Recognition of an enterococcal EIIA protein by a helical minibinder

The surface covered by the binder was a nonpolar patch, with a pair of histidines beside it and charged side chains around its rim. It belonged to a PTS EIIA type-2 domain-containing protein from Enterococcus, and the binder, 88 residues long, laid two helices across it.

Target sequence: MDIGQLIDERFILFDEQIRTKEELFTQASVLFESSGVISNIKKYKNDLFRREKQTSTGIEDHFGIPHAKSKAVLRPAIAFVKSSPITDYQAIDGTAVTYSFVIAVPEKSTDDHLIILSNLARLLMHEGFRNAVKKAEDASDIINNIQSNQSEKREPV

Starting binder sequence: RRRRRGRSGDDEAEDAAAIARLERLYRVLLRRHRVLRRNWRRRKERLLRSGKATPAALARMAAYGRRLEAFFAIIRADYEASVNVYLQ

A model of the two together, with the target as the first chain:
């Protein structure tokens, strides 16, 4: 499953007013609901928090991949959010998550879930991809970066 | 969680098939992770022996290893949680 098939310009937000994990999860849920990806903002947002309590989804270098399987999700999708540094959402290296790929997956499609995570991890292992995300100024920059790096390229490192 | 009430034999068969499919996928991802970890360790050793190990190069190598383990920890946690859903 290609990451580029799961994200489009409606799921991309640049908003420096987002400073907390609560604000991040709320805004991602609103984006998904307005586009018909989820049927219930409160349910999906609660499932994001529940998942985050199990194991942090902050990775490194200001990146995070908050995600949830939820009965509220009608189809798989990925949102991208560039926020202010979120101090209550830290990556493993202590950096505050600023670049989030928020993943929505229907509860009964767990195979797609692990595949999506694996494919996104492959992209995020590449320094060039991460640097392009950090330099991105609008939604088309994000979409173009994903498309140029996702075609049948080799494994990271 | 070990028990479900009111489930039919057809539901149990579907759950078993789903668990088996998920386990097969997880084993592939685990094998891939072990290969990547081994390759990373060998690259780190070569860097250290090369005499070209600047502090920046060592920091990038360490960061790569942390990212590799962080992503797999997430995948493992999600695999385990997914299996638990079917066992409830």
């Amino acid at each position: 499953m290609d990451i580029g098939q799961l994200i489009d310009e409606r799921f991309i937000l640049f908003d420096e007013q987002i400073r907390t994990k609560e604000e991040l999860f709320t805004q991602a849920s609103v984006l998904f609901e307005s586009s018909g990806v989820i049927s219930n903002i409160k349910k999906y947002k609660n499932d994001l928090f529940r998942r985050e309590k199990q194991t942090s989804t902050g990775i490194e270098d200001h990146f995070g991949i908050p995600h949830a399987k939820s009965k509220a999700v009608l189809r798989p999708a990925i949102a991208f959010v560039k926020s202010s540094p979120i101090t209550d959402y830290q990556a493993i290296d202590g950096t505050a998550v600023t670049y989030s790929f928020v993943i929505a997956v229907p509860e009964k499609s767990t195979d797609d879930h692990l595949i999506i995570l694996s494919n996104l991890a492959r992209l995020l292992m590449h320094e060039g991809f991460r640097n392009a995300v950090k330099k991105a100024e609008d939604a088309s920059d994000i979409i173009n970066n994903i498309q140029s790096n996702q075609s049948e390229k080799r494994e990271p490192v | 969680r070990r028990r479900r009430r009111g489930r039919s034999g057809d539901d149990e068969a579907e759950d078993a098939a789903a668990i088996a499919r998920l386990e097969r996928l997880y084993r592939v991802l685990l094998r891939r992770h072990r290969v990547l970890r081994r390759n990373w360790r060998r690259r780190k050793e070569r860097l250290l022996r090369s005499g070209k190990a600047t502090p920046a190069a060592l920091a990038r190598m360490a960061a790569y290893g942390r990212r590799l383990e962080a992503f797999f920890a997430i995948i493992r946690a999600d695999y385990e949680a997914s299996v638990n859903v079917y066992l409830q």

On the binder's second helix, F71 lay among target I59, I65, A121, L124 and M125, while binder D78 engaged target R51, H67 and H113. The first helix ran along target residues T110 to S118. All structures and outcomes here were computed, not measured, and real binding may differ. Each design carried mutations in the binder and was compared with the reference, the best design up to that point.

1. F72H replaced a phenylalanine on the second helix that had no lasting contact with the target. Due to this mutation, the predicted interaction was undermined. The histidine found no partner either, but binder D78 lost its hydrogen bond to target H113 and its packing against target L117. The phenylalanine may have supported the interface indirectly, by holding the binder's helices in place. The starting design remained the reference.

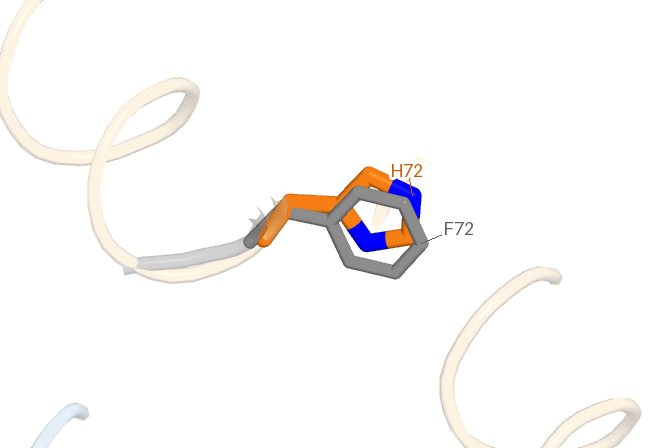
The F72H site, with the old side chain in gray and the new one in orange; target residues, blue in close-ups, are too distant to appear here. Throughout, dashed lines are the polar contacts of just the one model drawn; a bond that most other predictions lack is treated as absent in the text.

2. L25R put an arginine on the first helix, where leucine had rested against target D111, L114 and I115. The prediction: a better binder. The arginine kept the contacts with L114 and I115 and added a salt bridge to D111. A positive charge on a long hydrocarbon stem probably suited this spot, where an acidic residue bordered nonpolar ones. This design became the reference.

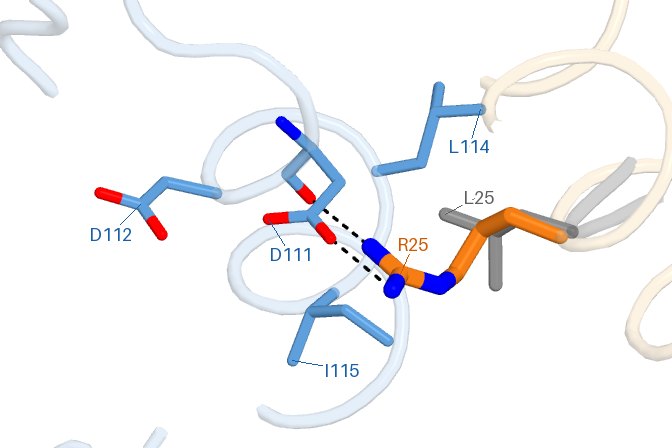
L25R beside target D111, D112, L114 and I115.

3. R32L exchanged a first-helix arginine, which lay near the like charge of target R122, for leucine. What happened to predicted binding was that it fell steeply. The binder could no longer be placed reliably on the target, so no new contacts could be read. Any relief of repulsion was apparently outweighed, perhaps because this position needed a polar side chain. The mutation was dropped.

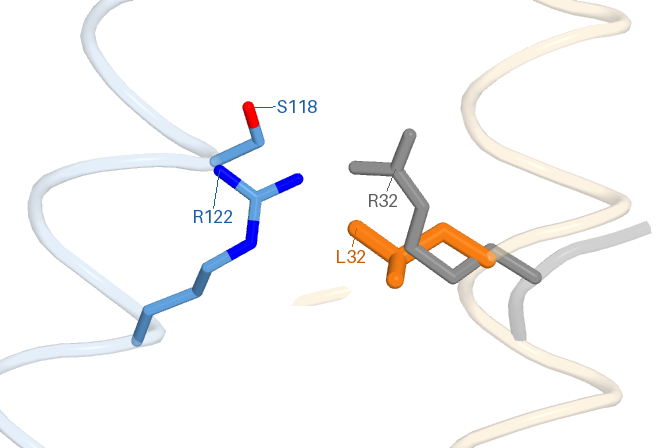
R32L with target S118 and R122.

4. A77V + A81N enlarged two alanines on the second helix, the first of which had grazed target R51 and T55, and the second target Q54. Due to the pair, the modelled interaction was reinforced. V77 packed against target R51 and N81 formed a hydrogen bond with target Q54. Elsewhere, binder L22 moved from target L114 to T110, binder Y86 also met T110, and binder Y64 gained a hydrogen bond to the backbone of target P156. The larger side chains plausibly spanned gaps that alanine left open, though this design could not separate their contributions. Both were carried into the new reference.

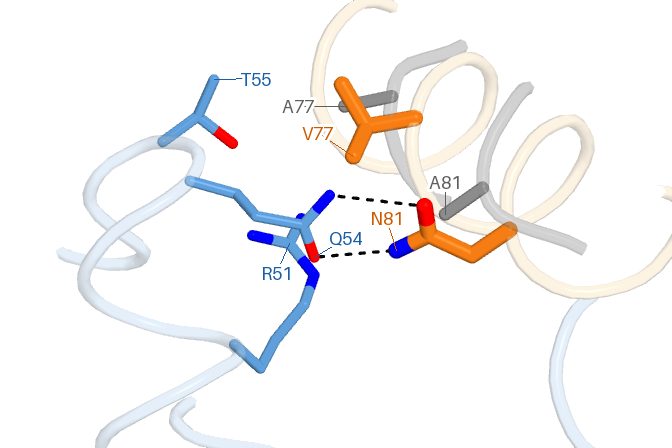
A77V + A81N facing target R51, Q54 and T55.

5. R25K substituted lysine for the arginine that paired with target D111 and lay against L114 and I115. The computed result: essentially no change in binding. The lysine only brushed target D112 and I115, and the salt bridge was gone. This suggested that a positive charge near the target's aspartates mattered more than one particular ion pair. The reference kept R25.

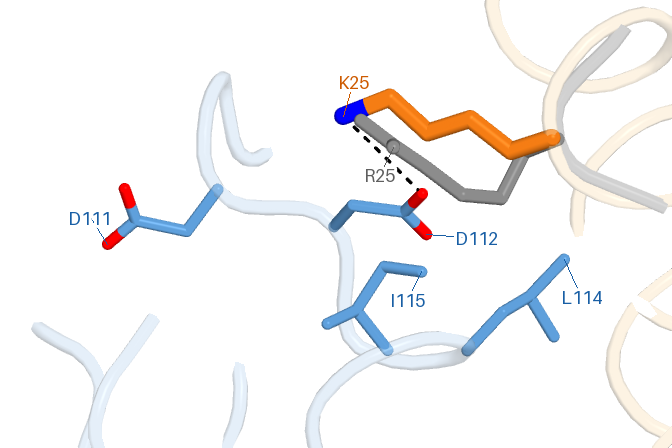
R25K beside target D111, D112, L114 and I115.

6. I75V removed one carbon from a second-helix residue that sat against target S118. What happened to binding, as modelled, was that it went down. The valine made only glancing contact with target L114, and packing was lost between binder L22 and target T110 and between binder D78 and target R51. Isoleucine's extra reach probably helped to seat the helix, and I75 was retained.

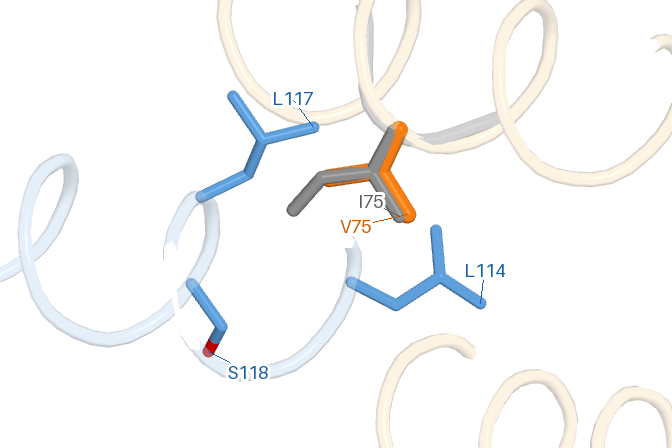
I75V with target L114, L117 and S118.

7. A63R placed an arginine on the second helix, where alanine had just reached target E60. The predicted interaction was undisturbed by this mutation. Despite their opposite charges, the arginine hardly touched E60, and binder R66 lost its own salt bridge to that residue. With binder arginines already nearby, another may have had little to add. The reference stood.

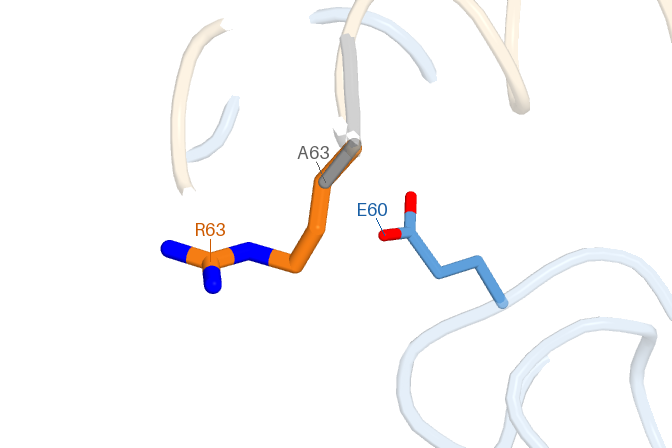
A63R near target E60.

8. R43Y changed a first-helix arginine that skimmed P156 and V157 at the end of the target chain. The expected effect: binding much as before. The tyrosine made no persistent contact, and the hydrogen bond from binder Y64 to target P156 disappeared. The target's tail thus seemed to contribute little, and the mutation was not adopted.

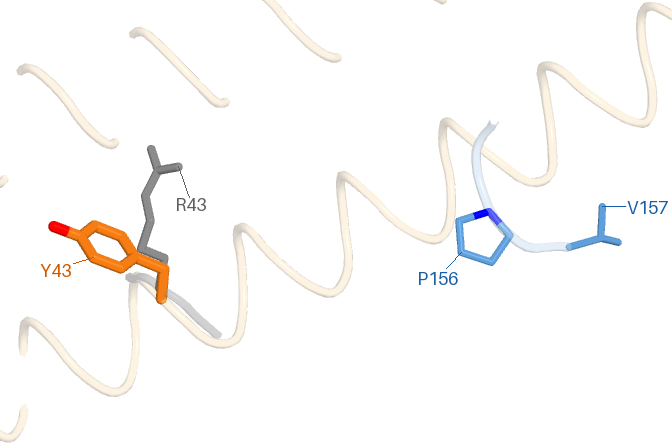
R43Y with target P156 and V157.

9. R21Y put a tyrosine in place of a first-helix arginine in light contact with target T110 and D111. Predicted binding went down with this mutation. The ring found no stable partner, while packing was lost between binder I74, D78 and Y86 and target L117, R51 and T110, respectively. Even loosely held, the arginine may have supplied a useful attraction to the acidic loop, and it stayed in the reference.

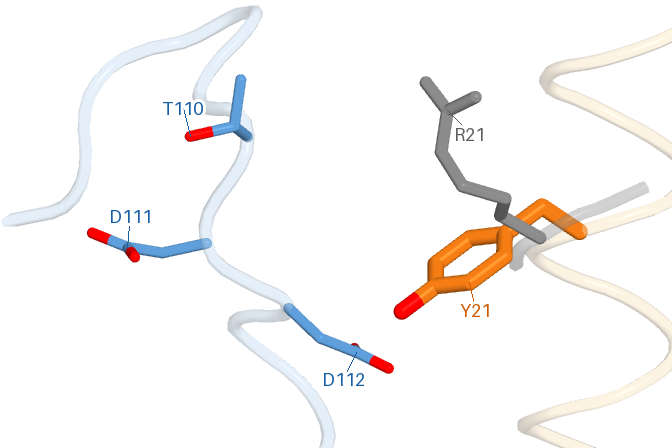
R21Y beside target T110, D111 and D112.

10. R32E reversed the charge of the binder arginine that lay close to target R122. The reversal left the computed interaction largely undisturbed. The glutamate formed a salt bridge with R122, yet this brought no net gain. Since either charge served here and leucine, in an earlier reference, had not, polarity seemed to matter more than sign. R32 was kept.

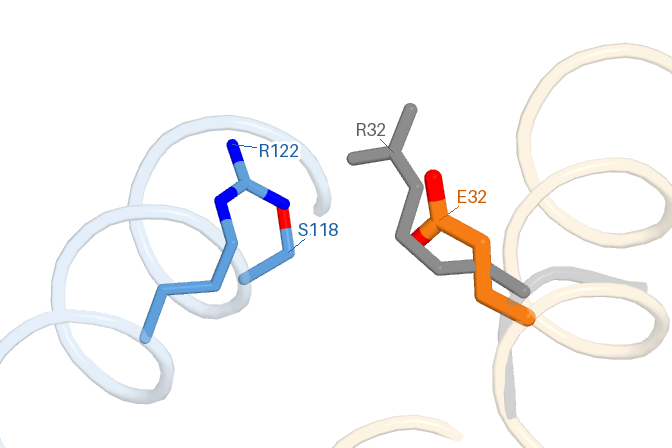
R32E with target S118 and R122.

11. F71Y added a hydroxyl to the binder ring nestled among target I59, I65, A121, L124 and M125. The prediction: no appreciable change in binding. The tyrosine held the same partners, and binder I74 gained contact with target I59. The patch apparently recognized the aromatic ring and accommodated the hydroxyl without benefit. The reference retained phenylalanine.

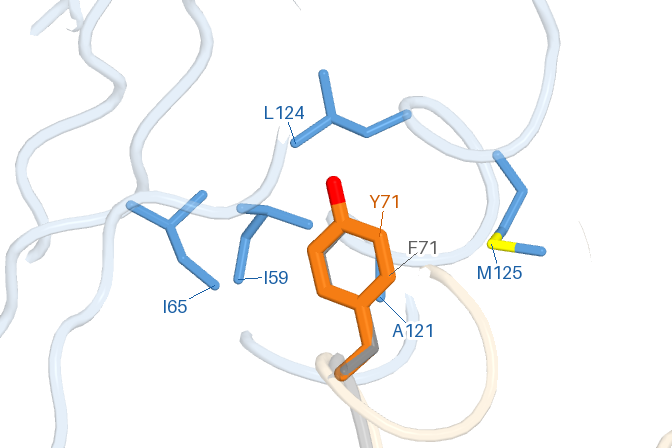
F71Y among target I59, I65, A121, L124 and M125.

12. V85Y enlarged a valine near the end of the second helix that had scarcely reached target K108. What happened to modelled binding was that it went up. The tyrosine lay against target E107, while binder R21 settled onto target T110 and D111, and binder L22 onto D111. Hydrogen bonds from binder Y64, D78 and S82 to target P156, H113 and K69, respectively, were lost. Broader packing along the target loop probably outweighed those losses, and this design became the reference.

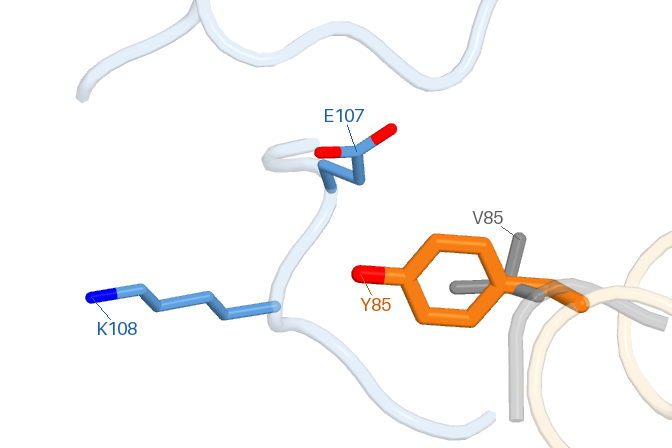
V85Y beside target E107 and K108.

13. Y86E turned the next binder residue, a tyrosine that lightly touched target K108, S109 and T110, into glutamate. The predicted interaction was undisturbed by the exchange. The glutamate formed no lasting contact, even with K108, while farther off binder R66 came to rest on target I92. Position 86 appeared to be peripheral, and the mutation was set aside.

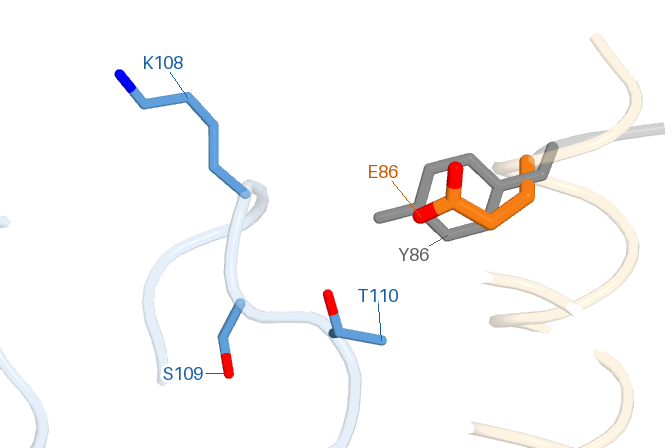
Y86E with target K108, S109 and T110.

14. L68F introduced an aromatic ring on the second helix, where leucine had made marginal contact with target M125. The computed result: a worse binder. The phenylalanine did pack against M125, but binder R21, I74 and D78 lost their packing with target T110, L117 and R51, respectively. The bulkier ring may have won its local contact by shifting the rest of the binder. L68 was retained.

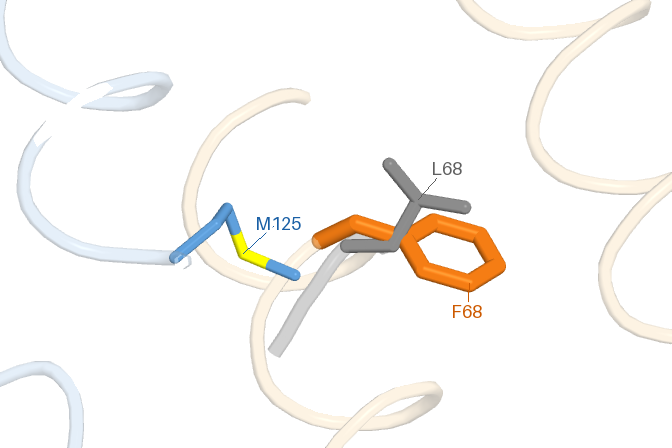
L68F next to target M125.

15. V77A restored the original alanine in place of the binder valine that leaned on target R51. With this reversion, predicted binding stayed about level. The alanine only grazed R51 and T55, so the valine's packing seemed dispensable. That pointed to A81N as the likelier source of the gain in design 4, although Y85 was now present as well. The reference kept V77.

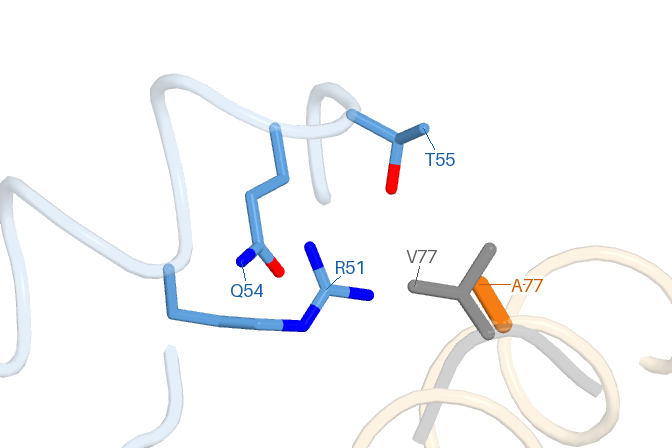
V77A facing target R51, Q54 and T55.

The best design overall was design 12, which carried L25R + A77V + A81N + V85Y. It was predicted to be a far better binder than the starting design, and its interface was modelled with confidence.

Final binder sequence: RRRRRGRSGDDEAEDAAAIARLERRYRVLLRRHRVLRRNWRRRKERLLRSGKATPAALARMAAYGRRLEAFFAIIRVDYENSVNYYLQ

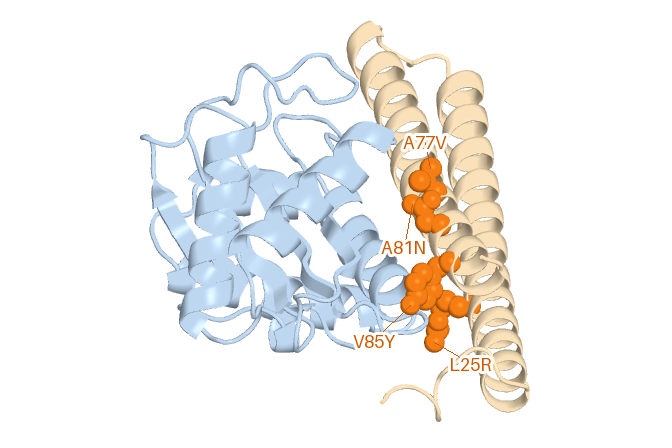
The final complex, with the target in pale blue, the binder in pale orange and the side chains that differ from the start as orange spheres.

The predictions favored a binder with an aromatic ring, phenylalanine or tyrosine, at position 71 on the target's nonpolar patch, and the full length of isoleucine at 75 against target L117 and S118. Binder I74 and Y79 extended this packing, and binder D78 paired with target R51 and H67. These three were never mutated, so their roles were inferred from contacts, though several weaker designs shared a loss of packing at D78.

Around that centre, the predictions favored positive side chains at binder positions 21 and 25 near target D111, a tyrosine at 85 against target E107, and probably a hydrogen-bonding side chain at 81 for target Q54. They accepted either charge at binder position 32 but strongly disfavored leucine there. Also to be avoided in the binder were tyrosine at 21, phenylalanine at 68, histidine at 72 and valine at 75, while the mutations tried at 43, 63 and 86 offered no predicted gain.